Antibody variants against a DUF3253 domain-containing protein

A phenylalanine on a helix, with leucine, alanine and threonine as neighbours, was the most distinctive residue of the site studied on this DUF3253 domain-containing protein. Nearby helices, several loops and the end of the chain completed the surface.

Target sequence: MLQNKKVCDLPADISATILFVAAQRGTEKSTCPSEIARMLFPGDWRKHMKDVVDVAIDLHHKNIVTITQKGMPIDVNHIKGPIRIKIV

The binder was an antibody Fv, with starting sequences: VH: QVQLQQSGPRLVRPSQTLSLTCAISGDSIFGRVSFYNWIRQSPSRGLEWLGYTQYLNSWHNDYAVSVKSRITVNPDTSRNQFTLQLNSVTPEDTALYYCARPDYLLVIEYWGQGTLVTVSS VL: QSALTQPASVSGSPGQSITISCTGTSSDISRIGVVSWYQQHPDKAPKVLLYYVSYRASGVSSRFSGSKSGNTASLTISGLQAEDQADYHCSSFKSMELFVFGGGTKLTVL

Predicted starting complex, target first:
């Protein structure tokens, strides 16, 4: 009955990892999806890149993180290429 | 479901080491996104975060600047517990000590019952 | 000493609204967008009320609301009740420390 938090909480694991890394980096530095994916899924991280980006977008809509490219905030509906994630 | 149960002495003499233990149930010390923390509370400083331990592919620790030279937070994996050791205590270390675990949004959802530690001769 | 400044005390009468502020420094720890609020009754551990400025924790009354303006987050309690008498703490992050707390605010219900 309580057994499935770990198994069913993949988005929660991704969210906690993004926030942990971004908080340690502060407002001046950033992280990226591949860094998060490598920490959570070291043998299979490429397969989870979309999962990480989707959670980052969710956190952005909640005004918890900012998503940038080349140091500038972007339109999260039209992401192309590498992104960075920063704590608000 | 997650419960944190504290134990340890309530009186410590100046210059000695304060040692507290937090037993974890309903979660694992090896939970890779679980951060196990110590926080203390005093009238003069309010709530003060002290440090954490976390396992994420290896053990990670970090500590508040104010106590960094004197503090260690260690996991005890065989007992699903973690400990606080604070060396060279003074009366200014008198406080109500909590162990704590945040949820996945880094909001502190789970708190131990608190241990009031008095440092005096 | 705290990077988050709260008033030491506030008071109000039953039925009134009160607001508690939490102000960060803009230069080094102004993560006001990630401020959480905790309620603490005597002899109890803190309990989360709000997280990330305005989201209510599960089971928290809609009388508790949060907002921000500039470098200040605010907790508003409407329809003040006797059981709201407690200490209130804001918290956020600092790059060298995982959690930072405000000094706390004692709310007295008159």
């Amino acid at each position: 009955m309580l057994q499935n938090k770990k198994v069913c909480d993949l988005p929660a694991d991704i969210s906690a990892t993004i926030l942990f890394v971004a908080a340690q980096r502060g407002t001046e530095k950033s992280t990226c999806p591949s860094e998060i994916a490598r920490m959570l899924f070291p043998g299979d991280w490429r397969k989870h890149m979309k999962d990480v980006v989707d959670v980052a977008i969710d956190l952005h809509h909640k005004n918890i993180v900012t998503i940038t490219q080349k140091g500038m905030p972007i339109d999260v509906n039209h992401i192309k290429g590498p992104i960075r994630i920063k704590i608000v | 479901q997650v419960q944190l149960q504290q134990s340890g002495p309530r009186l410590v003499r100046p210059s000695q080491t304060l040692s507290l233990t937090c037993a974890i149930s309903g979660d694992s010390i090896f939970g890779r996104v679980s951060f196990y923390n110590w926080i203390r509370q005093s009238p003069s400083r309010g709530l003060e975060w002290l440090g954490y331990t976390q396992y994420l592919n290896s053990w990670h620790n970090d500590y508040a600047v104010s106590v960094k030279s004197r503090i260690t937070v260690n996991p005890d994996t065989s007992r699903n517990q973690f400990t606080l050791q604070l060396n060279s205590v003074t009366p200014e270390d008198t406080a109500l000590y909590y162990c704590a675990r945040p949820d996945y949004l880094l909001v502190i959802e789970y708190w131990g019952q608190g241990t009031l530690v008095t440092v005096s001769s | 000493q705290s990077a988050l400044t709260q008033p030491a005390s506030v008071s109000g009468s039953p039925g009134q609204s009160i607001t508690i502020s939490c102000t960060g420094t803009s230069s080094d720890i102004s993560r006001i967008g990630v401020v959480s609020w905790y309620q603490q009754h005597p002899d109890k551990a803190p309990k989360v009320l709000l997280y990330y400025v305005s989201y209510r924790a599960s089971g928290v009354s809609s009388r508790f609301s949060g907002s921000k303006s500039g470098n200040t987050a605010s907790l508003t309690i409407s329809g003040l009740q006797a059981e709201d008498q407690a200490d209130y703490h804001c918290s956020s992050f600092k790059s060298m420390e995982l959690f930072v707390f405000g000094g706390g605010t004692k709310l007295t219900v008159l």

All gains and losses in binding were a computer model's judgement of interfaces that were themselves predicted, so nothing was measured. Residues were numbered sequentially along each chain, not by an antibody scheme. Each mutant was made from and compared with the current lead, the best design up to that point. At first this was the starting Fv, which could not be placed reliably on the target.

The first mutant, heavy-chain Arg32→Gln/Val33→Ile/Leu56→Pro, was predicted to bind more weakly than the start. It removed a charge and added bulk in CDR-H1, and put a backbone-restricting proline in CDR-H2. Neither design had a trustworthy pose, so no contact could explain the loss.

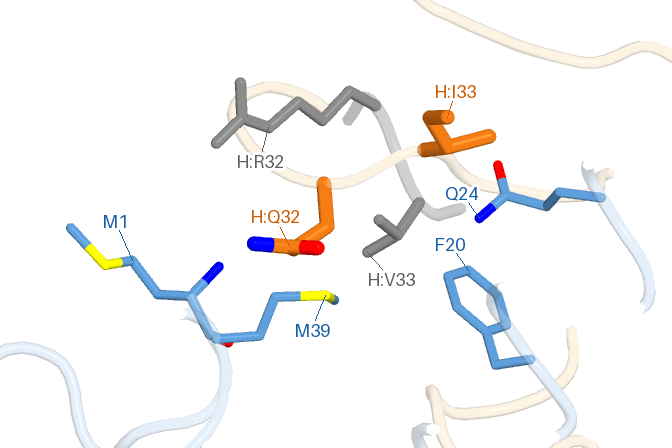
Heavy-chain Arg32→Gln/Val33→Ile near target Met1, Phe20, Gln24 and Met39, with the old binder laid onto the new pose, old side chains gray, new ones orange and target residues blue. These views use one predicted model apiece and draw its polar contacts as dashes; a bond that most other predictions lack is treated as absent in the text.

Heavy-chain Tyr104→Val also weakened predicted binding. A small branched side chain replaced an aromatic ring in CDR-H3, but the placement of the Fv remained too uncertain to say why that mattered.

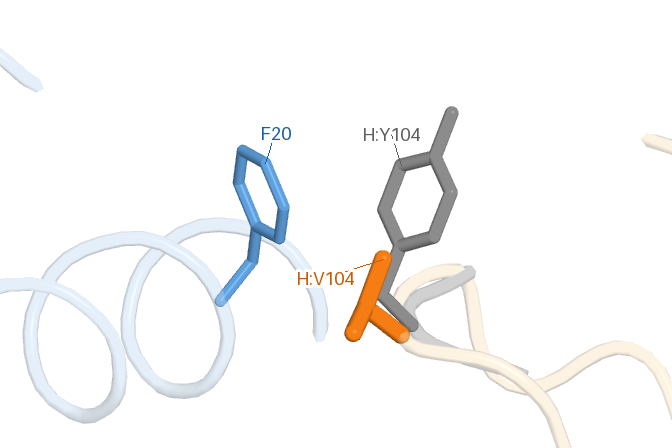
Heavy-chain Tyr104→Val near target Phe20, with the old binder laid onto the new pose.

Light-chain Ser95→Trp left predicted binding about the same. Even this much extra bulk in CDR-L3 produced no settled pose, and the start remained the current lead.

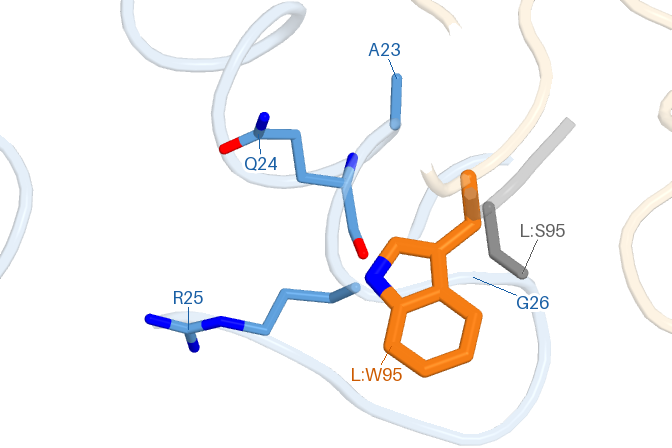
Light-chain Ser95→Trp beside target Ala23, Gln24, Arg25 and Gly26.

With light-chain Tyr52→Arg, the Fv was predicted to bind more weakly. The swap traded a ring in CDR-L2 for a flexible, positively charged side chain, again with no dependable contacts to interpret.

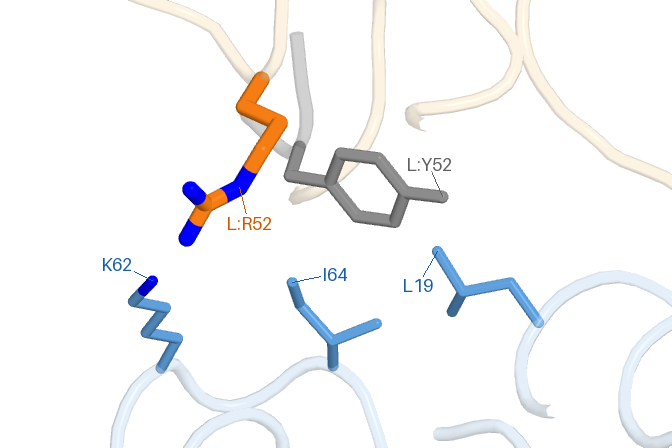
Light-chain Tyr52→Arg with target Leu19, Lys62 and Ile64.

Light-chain Leu98→Asn likewise gave weaker predicted binding. It made a CDR-L3 position polar with little change in size. Lost hydrophobic surface was a possible cause, though the unresolved pose could not confirm it.

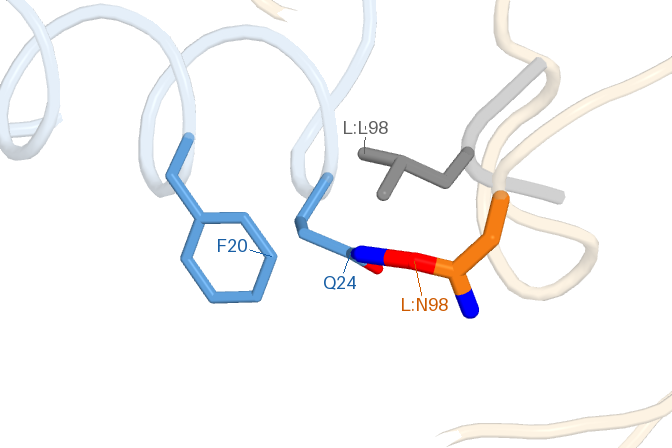
Light-chain Leu98→Asn near target Phe20 and Gln24.

The heavy-chain Tyr104→His mutant was predicted to bind far more tightly and became the current lead. A well-defined pose now appeared, in which the histidine rested against target Ala12 and Ser15. Its backbone formed hydrogen bonds to target Ser15 and to the backbone of target Ala16.

Small residues like these let a loop come close to a helix, and a compact, polar ring may have suited that approach better than the longer tyrosine. Smaller size alone was not the explanation, since valine had fared worse than tyrosine.

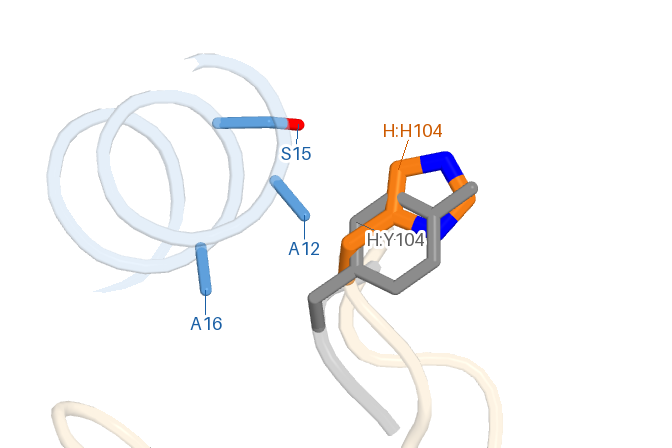
Heavy-chain Tyr104→His against target Ala12, Ser15 and Ala16.

On this background, light-chain Gly33→Ser was predicted to weaken binding. The CDR-L1 glycine had made no consistent contact, whereas serine grazed target Val88, and elsewhere heavy-chain Phe30 came to lie against target Met1. These added contacts did not account for the decline.

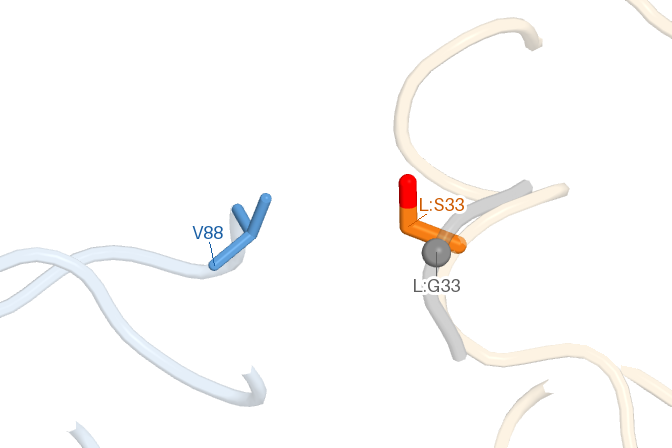
Light-chain Gly33→Ser beside target Val88.

Heavy-chain Leu105→His produced a mutant expected to bind far more weakly. The CDR-H3 leucine had packed against target Leu19, which histidine scarcely reached. The pose moved, heavy-chain His104 lost its backbone hydrogen bonds, and light-chain Tyr55 lost its hydrogen bond to the backbone of target Lys62. The hydrophobic pairing of leucine with leucine probably helped hold those polar groups in position.

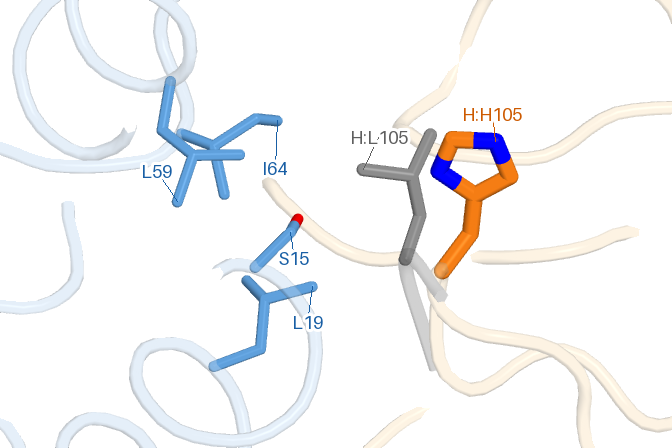
Heavy-chain Leu105→His among target Ser15, Leu19, Leu59 and Ile64.

With heavy-chain Gln54→Leu, the Fv was predicted to bind more tightly, and the swap was carried forward. The CDR-H2 glutamine had had no lasting partner on the target, but leucine settled against target Phe20. As the pose adjusted, heavy-chain Arg32 met target Asp13, while light-chain Leu98 drew away from target Phe20. A nonpolar side chain covers a phenyl ring more favorably than an amide does, which plausibly contributed to the gain.

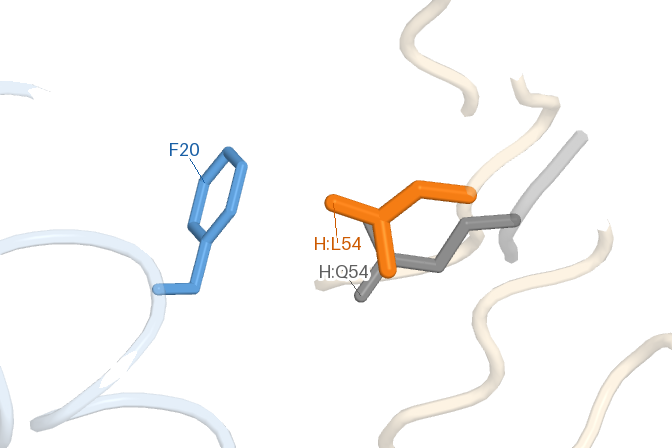
Heavy-chain Gln54→Leu next to target Phe20.

Heavy-chain Leu56→Arg/His104→Tyr, combined with light-chain Tyr55→His, was predicted to bind much more weakly. Heavy-chain Leu56 had lain across target Thr17, Met39 and Leu40, of which arginine kept only Met39. The light-chain histidine merely brushed target Lys62, without tyrosine's hydrogen bond to its backbone.

The pose shifted, and heavy-chain Arg32 gained a hydrogen bond to the backbone of target Leu40. Notably, heavy-chain Tyr104 made the same contacts as histidine, so contacts alone did not explain the earlier difference between them. Nor could the present loss be assigned to one swap.

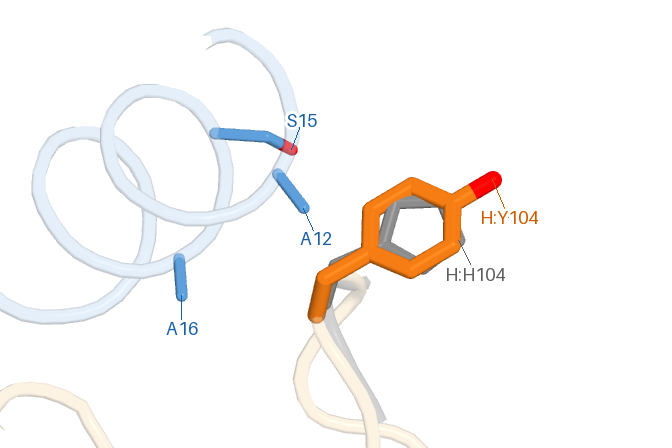
Heavy-chain His104→Tyr with target Ala12, Ser15 and Ala16.

Heavy-chain Val33→Gly/Leu105→Asp with light-chain Arg31→Gly also gave far weaker predicted binding, and no reliable pose remained. In the current lead, the valine had touched target Asp13 and the leucine target Leu19. The arginine had lain along target Thr27 and Ile87 and hydrogen-bonded to the backbone of target Gly26. Placing a charge against a leucine was probably costly, although the glycines also removed packing surface and may have loosened their loops.

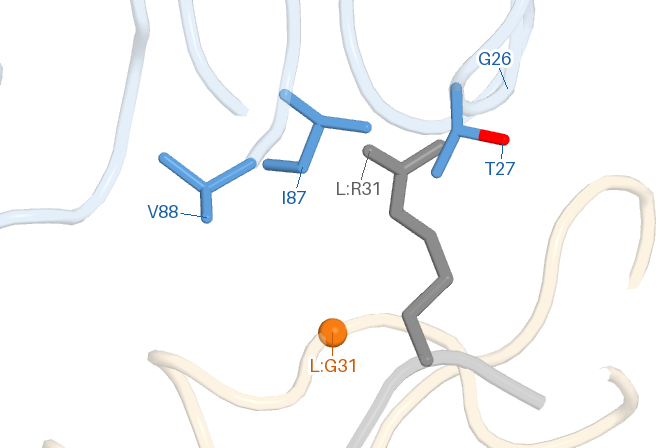
Light-chain Arg31→Gly near target Gly26, Thr27, Ile87 and Val88.

Heavy-chain Glu109→Asn with light-chain Gly33→Ser/Val34→Ala was predicted to bind more tightly, and all three swaps entered the current lead. Where glycine had only skimmed target Val88, serine now packed against it and hydrogen-bonded to its backbone. Light-chain Val34 had lightly touched target Ile87 and Val88, and alanine retained just the touch on Ile87. Heavy-chain position 109, in CDR-H3, made no steady contact before or after.

The same serine had been unfavorable alone in an earlier lead. A smaller neighbour may have given it room, but the background and charge had changed too, so the credit belonged to the combination.

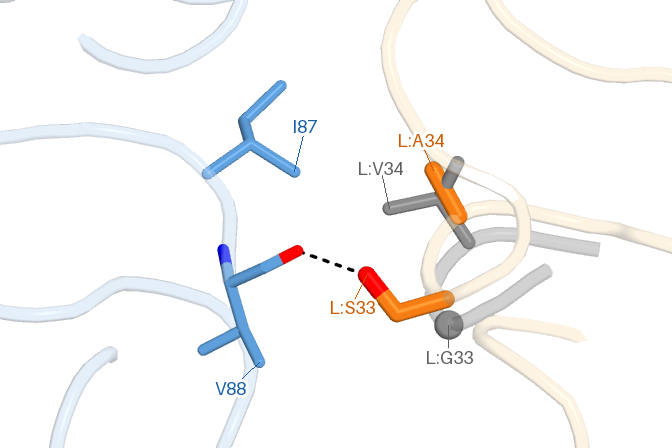
Light-chain Gly33→Ser/Val34→Ala beside target Ile87 and Val88.

Light-chain Tyr52→Met was predicted to make binding far weaker. Both side chains contacted target Ile64, but the Fv shifted. Heavy-chain Arg32 no longer packed against target Asp13, and heavy-chain Tyr52 and Leu106 came off target Phe20. The rigid light-chain ring may have helped orient the whole Fv, an idea consistent with the earlier loss from a flexible arginine there.

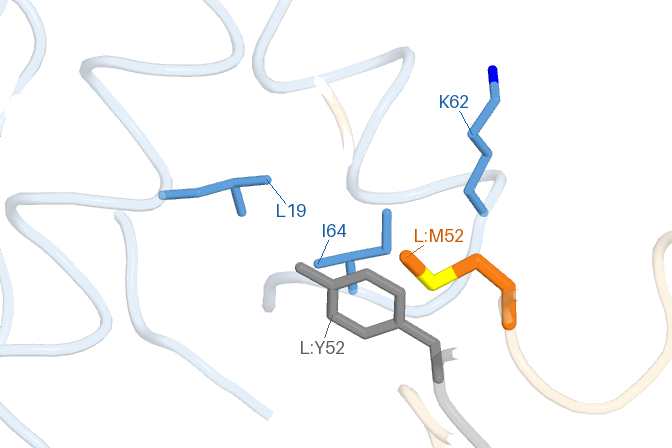
Light-chain Tyr52→Met with target Leu19, Lys62 and Ile64.

For heavy-chain Asp27→Phe/Val33→His/Leu56→Asn, the prediction was again much weaker binding. Phenylalanine lost aspartate's faint contact with target Asn4 and Lys6. Histidine packed against and hydrogen-bonded to target Thr17, replacing valine's packing on target Asp13 and its backbone hydrogen bond to target Lys6. Asparagine exchanged leucine's packing against target Met39 and Leu40 for a hydrogen bond to the Met39 backbone.

Elsewhere, heavy-chain Arg32 bonded to the backbone of target Leu40, but heavy-chain Tyr52 left target Phe20, and light-chain Arg31 lost its hydrogen bonds to the backbone of target Ile87 and Val88. The new hydrogen bonds apparently did not repay what was given up.

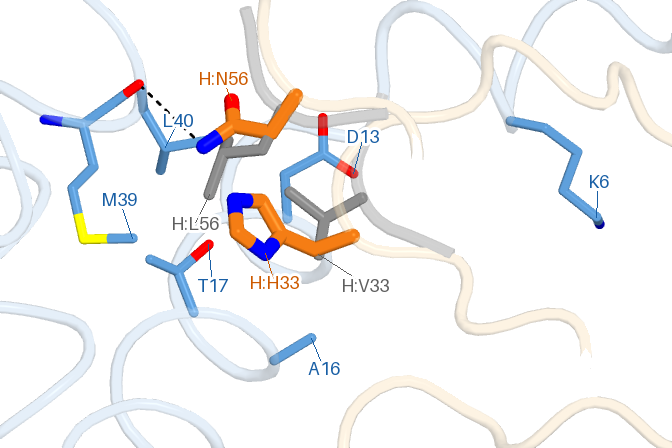
Heavy-chain Val33→His/Leu56→Asn with target Lys6, Asp13, Ala16, Thr17, Met39 and Leu40.

The heavy-chain Leu105→Val mutant was predicted to bind more weakly. Valine still reached target Leu19, though heavy-chain Arg32 lost its packing against target Asp13. The penalty was milder than histidine's in an earlier lead, suggesting that this position needed hydrophobic character first and leucine's reach second.

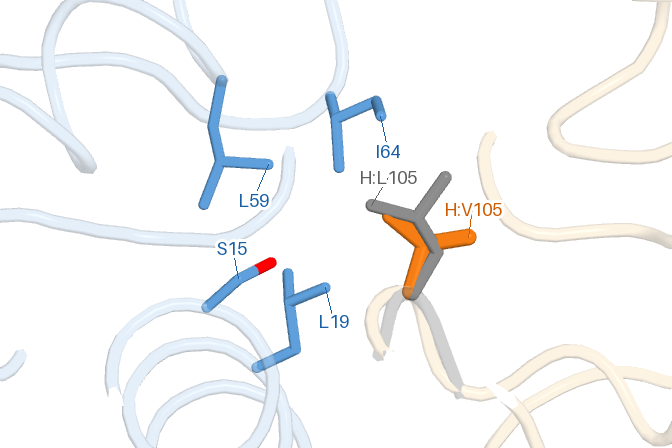
Heavy-chain Leu105→Val among target Ser15, Leu19, Leu59 and Ile64.

Heavy-chain Arg32→Phe/Tyr52→Met together with light-chain Phe93→His lowered predicted affinity. Heavy-chain Phe32 touched target Leu40 and Phe41 as well as Asp13, but could not form arginine's salt bridge to that aspartate. Methionine, like tyrosine, contacted target Phe20. In CDR-L3, histidine kept phenylalanine's contact with target Ala23 but lost Ile87.

In the altered pose, heavy-chain Leu56 traded target Leu40 for Phe20, while light-chain Arg31 met target Gly26 and lost its hydrogen bond to Val88. The missing salt bridge was one plausible cause among several.

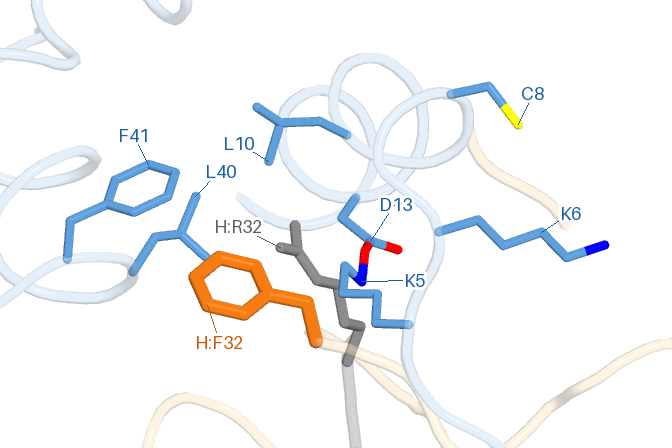
Heavy-chain Arg32→Phe with target residues including Lys6, Asp13, Leu40 and Phe41.

After heavy-chain Phe35→Ser, the Fv was predicted to bind far more weakly. This CDR-H1 position contacted target Phe20 with either side chain, but the pose moved, and heavy-chain Tyr52 gained a hydrogen bond to target Gln24. A small hydroxyl side chain probably could not replace the broad nonpolar surface that one ring offers another.

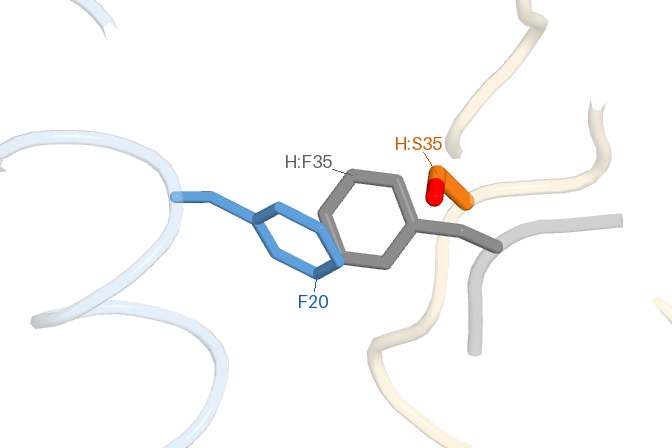
Heavy-chain Phe35→Ser against target Phe20.

Heavy-chain Phe35→Ser/His104→Ser with light-chain Arg31→Gly was also expected to bind far more weakly. Heavy-chain Ser35 now missed target Phe20, and heavy-chain Ser104 only grazed target Ala12, Ser15, Ala16 and Leu19, without the former backbone hydrogen bonds. Glycine lost the arginine's hold on target Thr27, Ile87 and Val88.

As the Fv shifted, heavy-chain Arg32 moved from target Asp13 to a salt bridge with target Asp9. Heavy-chain Leu106 left target Phe20, and light-chain Ser33 lost its hydrogen bond to target Val88. With several regions disturbed together, each swap's share remained unknown.

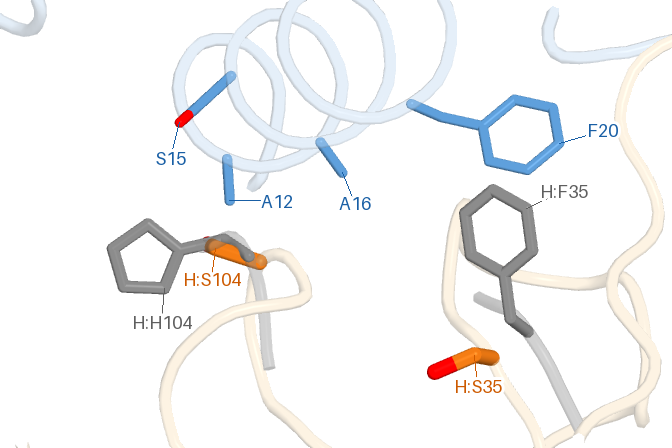
Heavy-chain Phe35→Ser/His104→Ser near target Ala12, Ser15, Ala16 and Phe20.

The best design overall carried heavy-chain Gln54→Leu/Tyr104→His/Glu109→Asn and light-chain Gly33→Ser/Val34→Ala. It had a confidently modelled interface and was predicted to bind far more tightly than the start.

Its sequences were: VH: QVQLQQSGPRLVRPSQTLSLTCAISGDSIFGRVSFYNWIRQSPSRGLEWLGYTLYLNSWHNDYAVSVKSRITVNPDTSRNQFTLQLNSVTPEDTALYYCARPDHLLVINYWGQGTLVTVSS VL: QSALTQPASVSGSPGQSITISCTGTSSDISRISAVSWYQQHPDKAPKVLLYYVSYRASGVSSRFSGSKSGNTASLTISGLQAEDQADYHCSSFKSMELFVFGGGTKLTVL

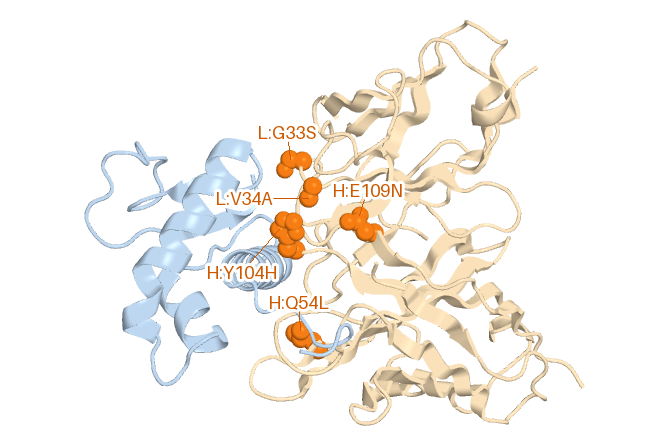
The whole final complex, with the target pale blue, the binder pale orange and side chains that differ from the start as orange spheres.

Taken together, the predictions favored a binder that covered target Leu19 and Phe20 with large hydrophobic side chains: rings at heavy-chain 35 and 52, and leucines at heavy-chain 105 and 106. Single swaps supported this directly at 35 and 105. Leucine was also preferred to glutamine at heavy-chain 54, although its packing on target Phe20 was not among the final design's main contacts. Beside this core, histidine at heavy-chain 104, close against target Ala12, Ser15 and Ala16, gave the largest predicted gain.

Around the edges, the predictions favored tyrosine at light-chain 52 against target Ile64. With less certainty, because the evidence came from combined swaps, they favored heavy-chain Arg32 and Val33 at target Asp13, heavy-chain Leu56 on target Met39 and Leu40, light-chain Tyr55 at target Lys62, and light-chain Phe93 on target Ala23 and Ile87. Light-chain Arg31 and Ser33 supplied hydrogen bonds to the backbone at the target's end, with the serine favored only alongside its companion swaps. The predictions argued against small or polar replacements in the hydrophobic core, flexible substitutes for light-chain Tyr52, and trading established packing for an extra hydrogen bond.